Biochemist: An aspartate on a helix stands out in a site built mostly of strands. The target is a proteinase inhibitor I42 chagasin domain-containing protein from Pseudonocardiaceae, and the binder is a nanobody.

Target: MALVHLSAADADGPTELHRGDTVELRLPESPTTGYRWRWRLPVTLRMLADEHVDAAMTGLDAPGSAGERRLAFDVTAAGLHELRAELARPWEGEAREALTFVLHAL

Starting nanobody: QLQLVESGGGLVQPGGSLRLSCEASGFTNPDSSWYWYRQAPGKQRELVAFINSRGETVYADSVKGRFTISRDNAKNTVYLQMNSLRPEDTAIYYCAKQQREDGINREYWGKGTPVTVSS

Folding the sequences together gives this model.
């Protein structure tokens, strides 16, 4: 079992990993703008954590830093899995940004 | 503004082959990834094949060794060569493309092309 760290740069996949690995995805998020990440996980990706981490808690001191969204999950099966993430305001229909992460578990 | 149009679907006997094409029209970015999905009646949509901007590919286990994804950036087209087709490959096949536009990731979907594998 390994812990695999992902960021937006990994959306261009694939990410090679193994059944039983844990994944931690961190994406920039500024809740004061109303934009929040929303996820679509297949049943084979079992969620462990889904939280916003404020910029002060991340140790980042860059101008404009607003924190990040942290999603952690277990990969419970071998094969091809996809994680979809959309950055959207809940009251708006269209997402500002959409990412797909392609995970290949051996 | 980007439109994806699939073609090449149809009826084929078990053991046969089909080549699907998906052409993008509108603004395209070769720094992009392409996906083929399928959805059979009563089933969830599944990712079948993926190719990134560097040409790296992955396949679902159910099609590995029988299907090949490829891309032609000059034609803004992705292909799915489907060989040794089986009745369980019967589905509507969807093309999707992810590309960055001014630092923002956008995802586009085709309307799908039906494939029926039956004698």

Structural biologist: Every structure and change in binding here is a prediction, not a measurement. Numbering runs sequentially along each chain, without an antibody scheme.

Biochemist: What does S33R+N105L do to the nanobody?

Structural biologist: Ser33 in CDR1 hydrogen-bonds to that aspartate, target Asp12. Asn105 in CDR3 hydrogen-bonds to target Glu97, pairs backbones with Ala98 and rests against Leu99. The variant is computed to be strongly unfavorable. It has no reliable pose, and neither mutation can be singled out.

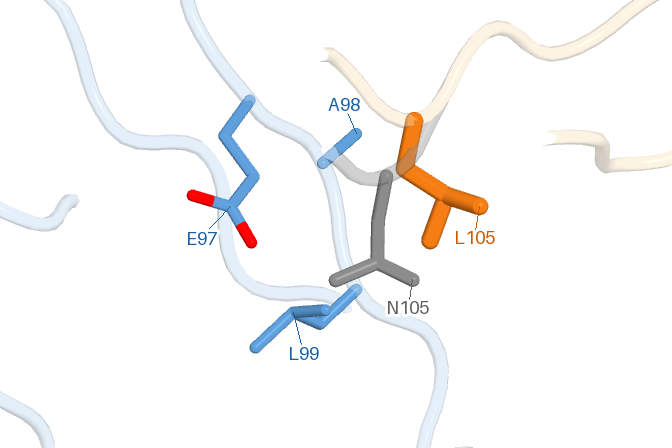
N105L beside target Glu97, Ala98 and Leu99, with the old side chain gray, the new one orange and the target blue. In every panel, a dashed line is a polar contact in that particular model; the text follows the consensus of the predictions, so the two can differ.

Biochemist: And Q98R?

Structural biologist: Gln98 in CDR3 hydrogen-bonds to the backbone of target Thr100. Arginine is predicted to strengthen binding. It forms a salt bridge with target Asp12, so complementary charge probably helps. This becomes the template, the design that further mutations build on.

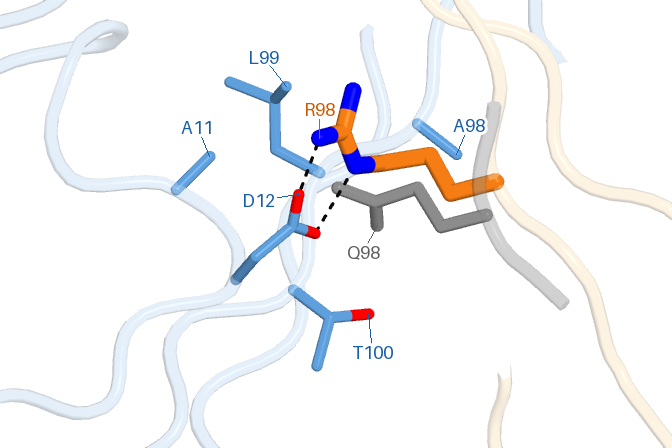
Q98R with target Asp12 and Thr100.

Biochemist: What about Y35F+N52R?

Structural biologist: Tyr35 in CDR1 lies against target Thr100, and Asn52 in CDR2 hydrogen-bonds to the backbone of target Gly13. The pair is predicted to weaken binding greatly. No dependable pose emerges; arginine may be too long to replace asparagine, but either mutation could be responsible.

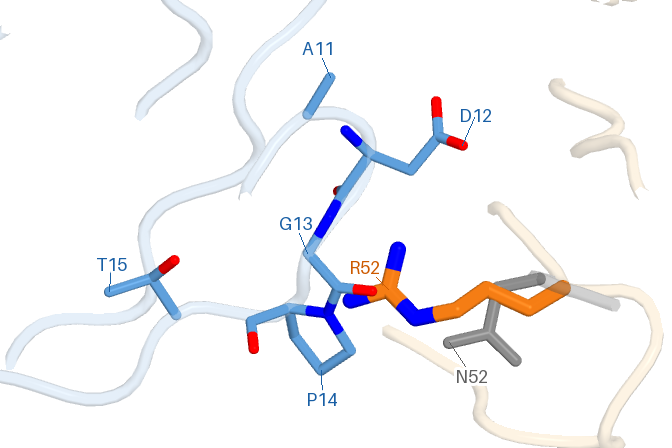
N52R laid onto the earlier design's pose, near target Asp12, Gly13 and Pro14.

Biochemist: How does Y35K fare?

Structural biologist: Replacing the ring that meets target Thr100 is computed to be unfavorable. Lysine still reaches that threonine, but a flexible, charged chain probably covers the strand less well.

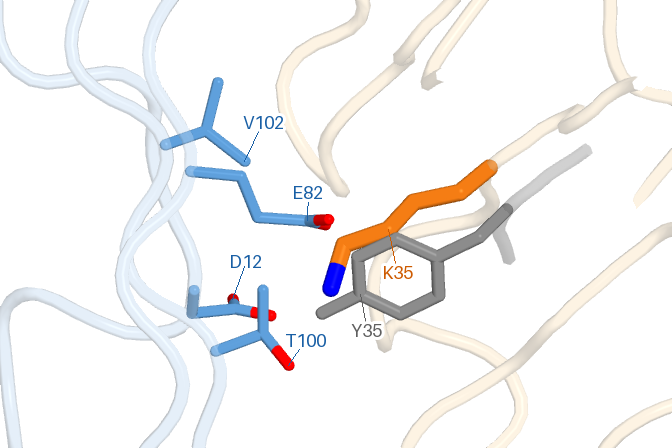
Y35K among target Asp12, Glu82, Thr100 and Val102.

Biochemist: And S33G?

Structural biologist: This removes the hydroxyl of Ser33, a hydrogen-bond partner of target Asp12, and is predicted to weaken binding. Glycine only grazes the aspartate, while binder Tyr35 and Phe50 lose their packing against target Thr100 and Val102, respectively. A side chain here may help seat its neighbors.

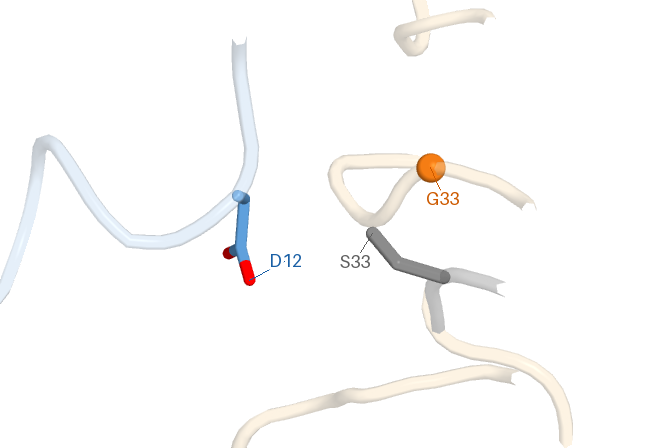
S33G beside target Asp12.

Biochemist: What happens with S33R+I104L?

Structural biologist: Ser33 has its bond to target Asp12, and Ile104 in CDR3 leans on target Arg96 and Glu97. The combination is computed to be favorable and becomes the template. Arg33 packs against target Ala11 and Asp12, bonding to the former's backbone and taking over the salt bridge from binder Arg98, which now engages target Thr100. Leu104 keeps isoleucine's partners. Arg33's reach may help, though neither mutation is isolated. Its acceptance here casts suspicion on N105L in the first variant.

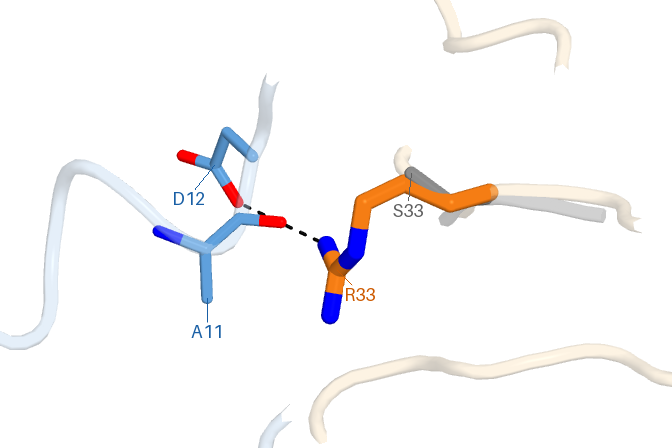
S33R with target Ala11 and Asp12.

Biochemist: What about D102G?

Structural biologist: Asp102 in CDR3 has no lasting contact with the target. The mutation is predicted to weaken binding. Glycine has none either, so contacts offer no explanation; perhaps the loop becomes too flexible.

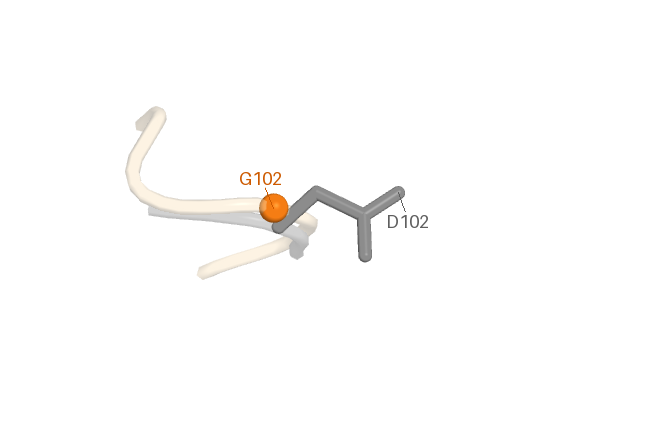
D102G, with no target residue near enough to draw.

Biochemist: And F50I?

Structural biologist: Phe50 in CDR2 covers target Gly13, Pro14 and Val102. Isoleucine is computed to be highly unfavorable, and the nanobody cannot be placed reliably. A broad ring probably spans this loop and strand better than a smaller, branched chain.

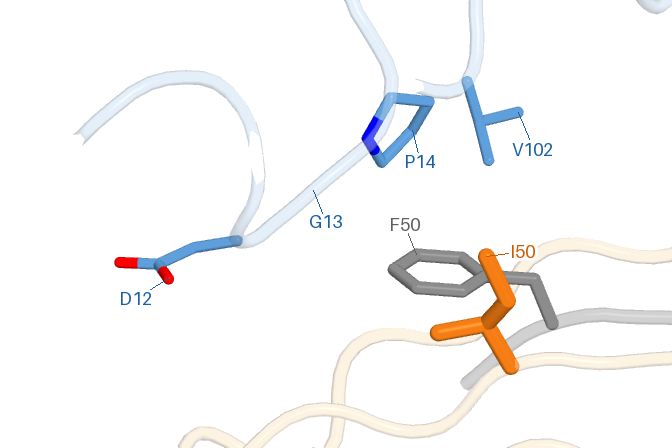
F50I near target Gly13, Pro14 and Val102.

Biochemist: What does Y35F do alone?

Structural biologist: In this template, Tyr35 only brushes target Ala11, Thr100 and Val102. Removing its hydroxyl is predicted to weaken binding. Phenylalanine does pack against Thr100, so the contacts leave the preference for tyrosine unexplained.

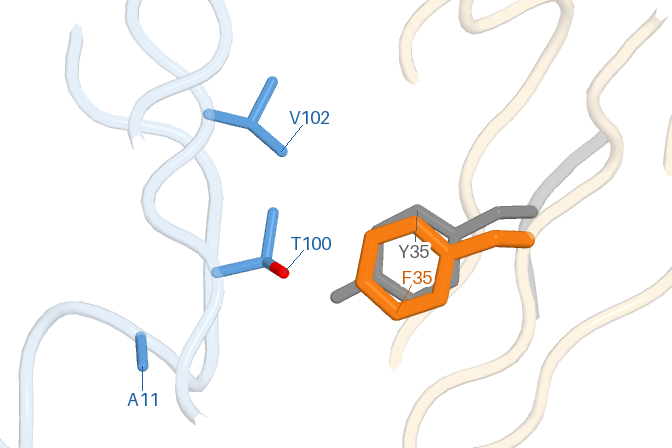
Y35F with target Ala11, Thr100 and Val102.

Biochemist: How about R98N+R106D?

Structural biologist: Arg98 bonds to target Thr100 but lies near the similarly charged target Arg84. Arg106, also in CDR3, hydrogen-bonds to the backbone of target Arg96. Predicted binding is essentially unchanged, so the template stays. Asn98 bonds to the backbone of target Ala98 and touches Leu99, while binder Asp106 hardly reaches the target. Relief from repulsion may offset the lost bonds.

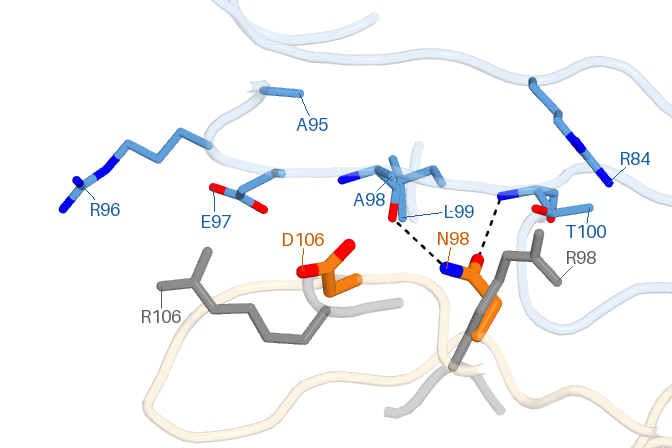
R98N+R106D with target Arg84 and the stretch from Ala95 to Thr100.

Biochemist: And Y59K+L104V?

Structural biologist: Tyr59 in CDR2 skims target Leu80, and Leu104 rests on target Arg96 and Glu97. Together the mutations are predicted to weaken binding sharply. Lys59 remains peripheral, Val104 no longer reaches Arg96, and binder Arg33 and Asn105 each lose a hydrogen bond. Valine may be too short, although lysine could contribute.

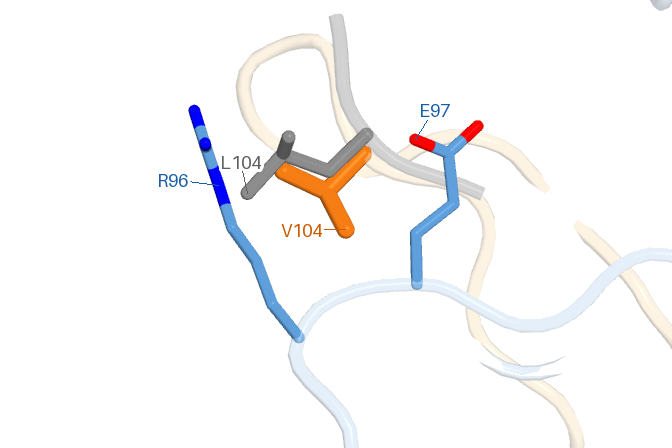
L104V beside target Arg96 and Glu97.

Biochemist: What about V58I+N105Y?

Structural biologist: Val58 in CDR2 sits against target Pro14 and Leu80, while Asn105 engages the target strand from Glu97 to Leu99. This variant is computed to be very unfavorable and gives no trustworthy pose. Both side chains grow, so crowding at either is plausible.

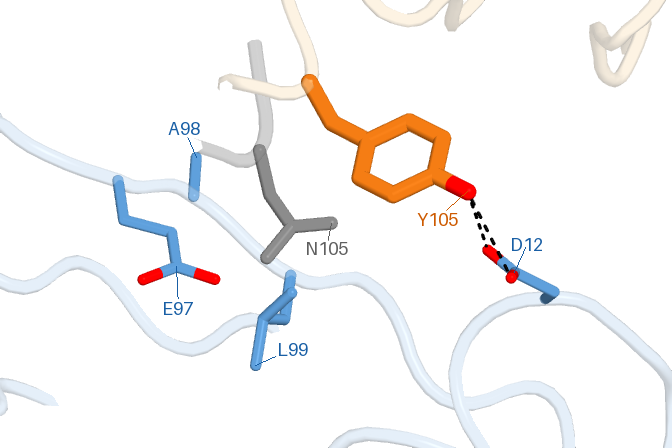
N105Y near target Glu97, Ala98 and Leu99.

Biochemist: And V58Y+R106K?

Structural biologist: Val58 has those same nonpolar partners, and Arg106 bonds to the backbone of target Arg96. The pair is predicted to weaken binding severely, again without a reliable pose. Tyrosine may overfill valine's space, or lysine may fail to keep arginine's bond.

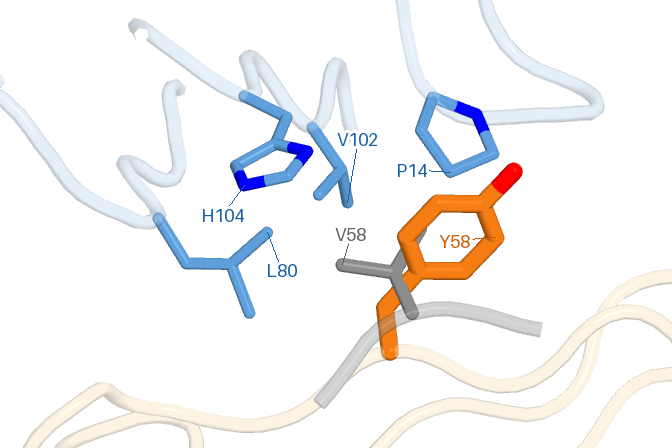
V58Y among target Pro14, Leu80, Val102 and His104.

Biochemist: What does T57A+R98S do?

Structural biologist: Thr57 in CDR2 makes no persistent target contact; Arg98 touches target Thr100, close to Arg84. The variant is computed to be favorable and becomes the template. Neither new residue holds the target steadily. Binder Arg33 loses its salt bridge, but Asn52 and Ser53 gain contacts with target Asp12, and binder Tyr35 settles against target Val102. Removing bulk and repulsion may let the interface resettle, though Ala57's share is unknown.

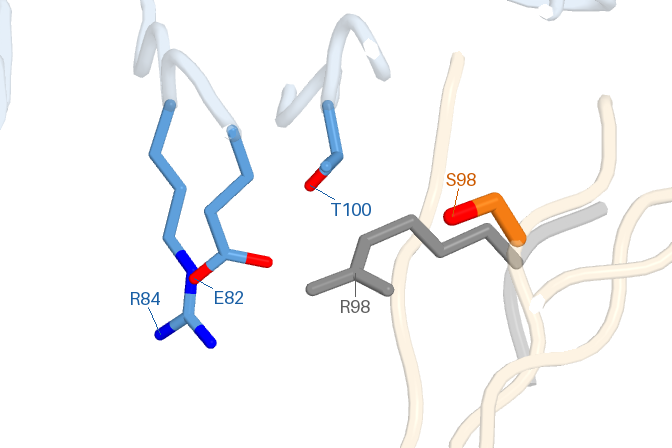
R98S with target Glu82, Arg84 and Thr100.

Biochemist: And N105Y alone?

Structural biologist: Asn105 hydrogen-bonds to target Glu97 and Ala98 and touches Leu99. Tyrosine is computed to be strongly unfavorable. It keeps the Leu99 contact but loses those bonds, suggesting that the ring disrupts pairing with the strand. Binder Arg33 regains its salt bridge, evidently without compensating.

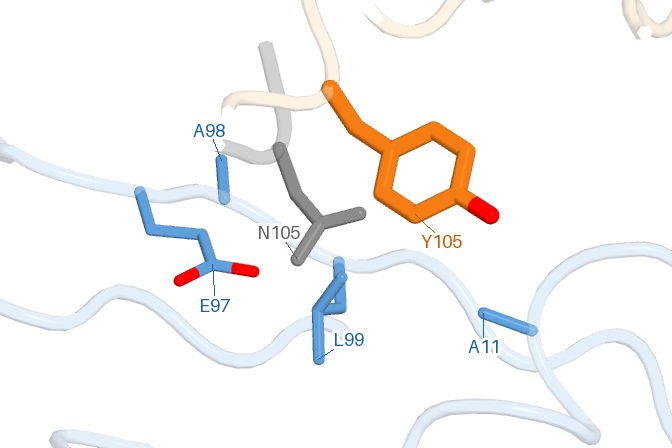
N105Y with target Ala11, Glu97, Ala98 and Leu99.

Biochemist: What about R33S+N105T?

Structural biologist: Arg33 lies against target Ala11 and Asp12, and Asn105 has its bonds to the strand. These mutations are predicted to weaken binding greatly. Thr105 preserves the backbone pairing but loses the side-chain bond to target Glu97. Ser33 bonds to target Asp12, while binder Asn52 and Ser53 let go of it. Either loss could matter.

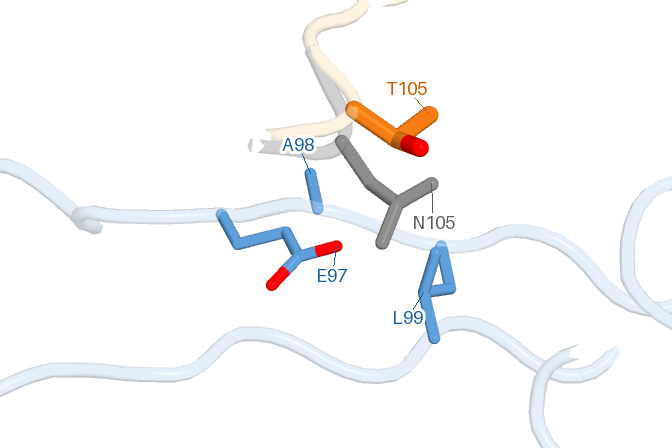
N105T beside target Glu97, Ala98 and Leu99.

Biochemist: Which design comes out best?

Structural biologist: The one carrying S33R+T57A+Q98S+I104L relative to the start. Together these are predicted to strengthen binding greatly, with a confidently modelled interface.

Final nanobody: QLQLVESGGGLVQPGGSLRLSCEASGFTNPDSRWYWYRQAPGKQRELVAFINSRGEAVYADSVKGRFTISRDNAKNTVYLQMNSLRPEDTAIYYCAKSQREDGLNREYWGKGTPVTVSS

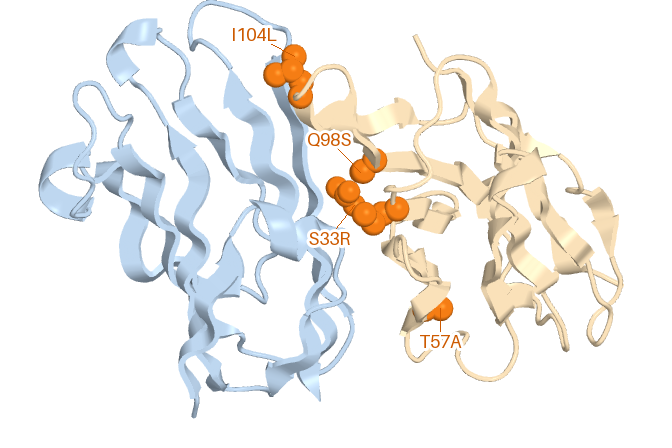
The final complex, with the target pale blue, the binder pale orange and side chains that differ from the start as orange spheres.

Biochemist: What does this target want from a binder?

Structural biologist: The predictions favor polar partners around target Asp12, supplied by binder Arg33, Asn52, Ser53 and Arg54, the last providing the salt bridge. They favor nonpolar cover for target Pro14, Leu80 and Val102, from binder Leu47, aromatic Phe50 and compact Val58. Nearby, binder Tyr35 covers target Thr100, and framework Tyr37 hydrogen-bonds to target Glu82.

In CDR3, they favor Asn105 for bonding along the target strand and a side chain at 104 long enough to reach target Arg96. A small serine suffices at 98, at least alongside Ala57.

They argue against tyrosine at binder position 105, isoleucine at 50, lysine or phenylalanine at 35, and glycine at 33 or 102. Enlarging Val58 or shortening Leu104 also looks risky, though that evidence comes only from paired mutations.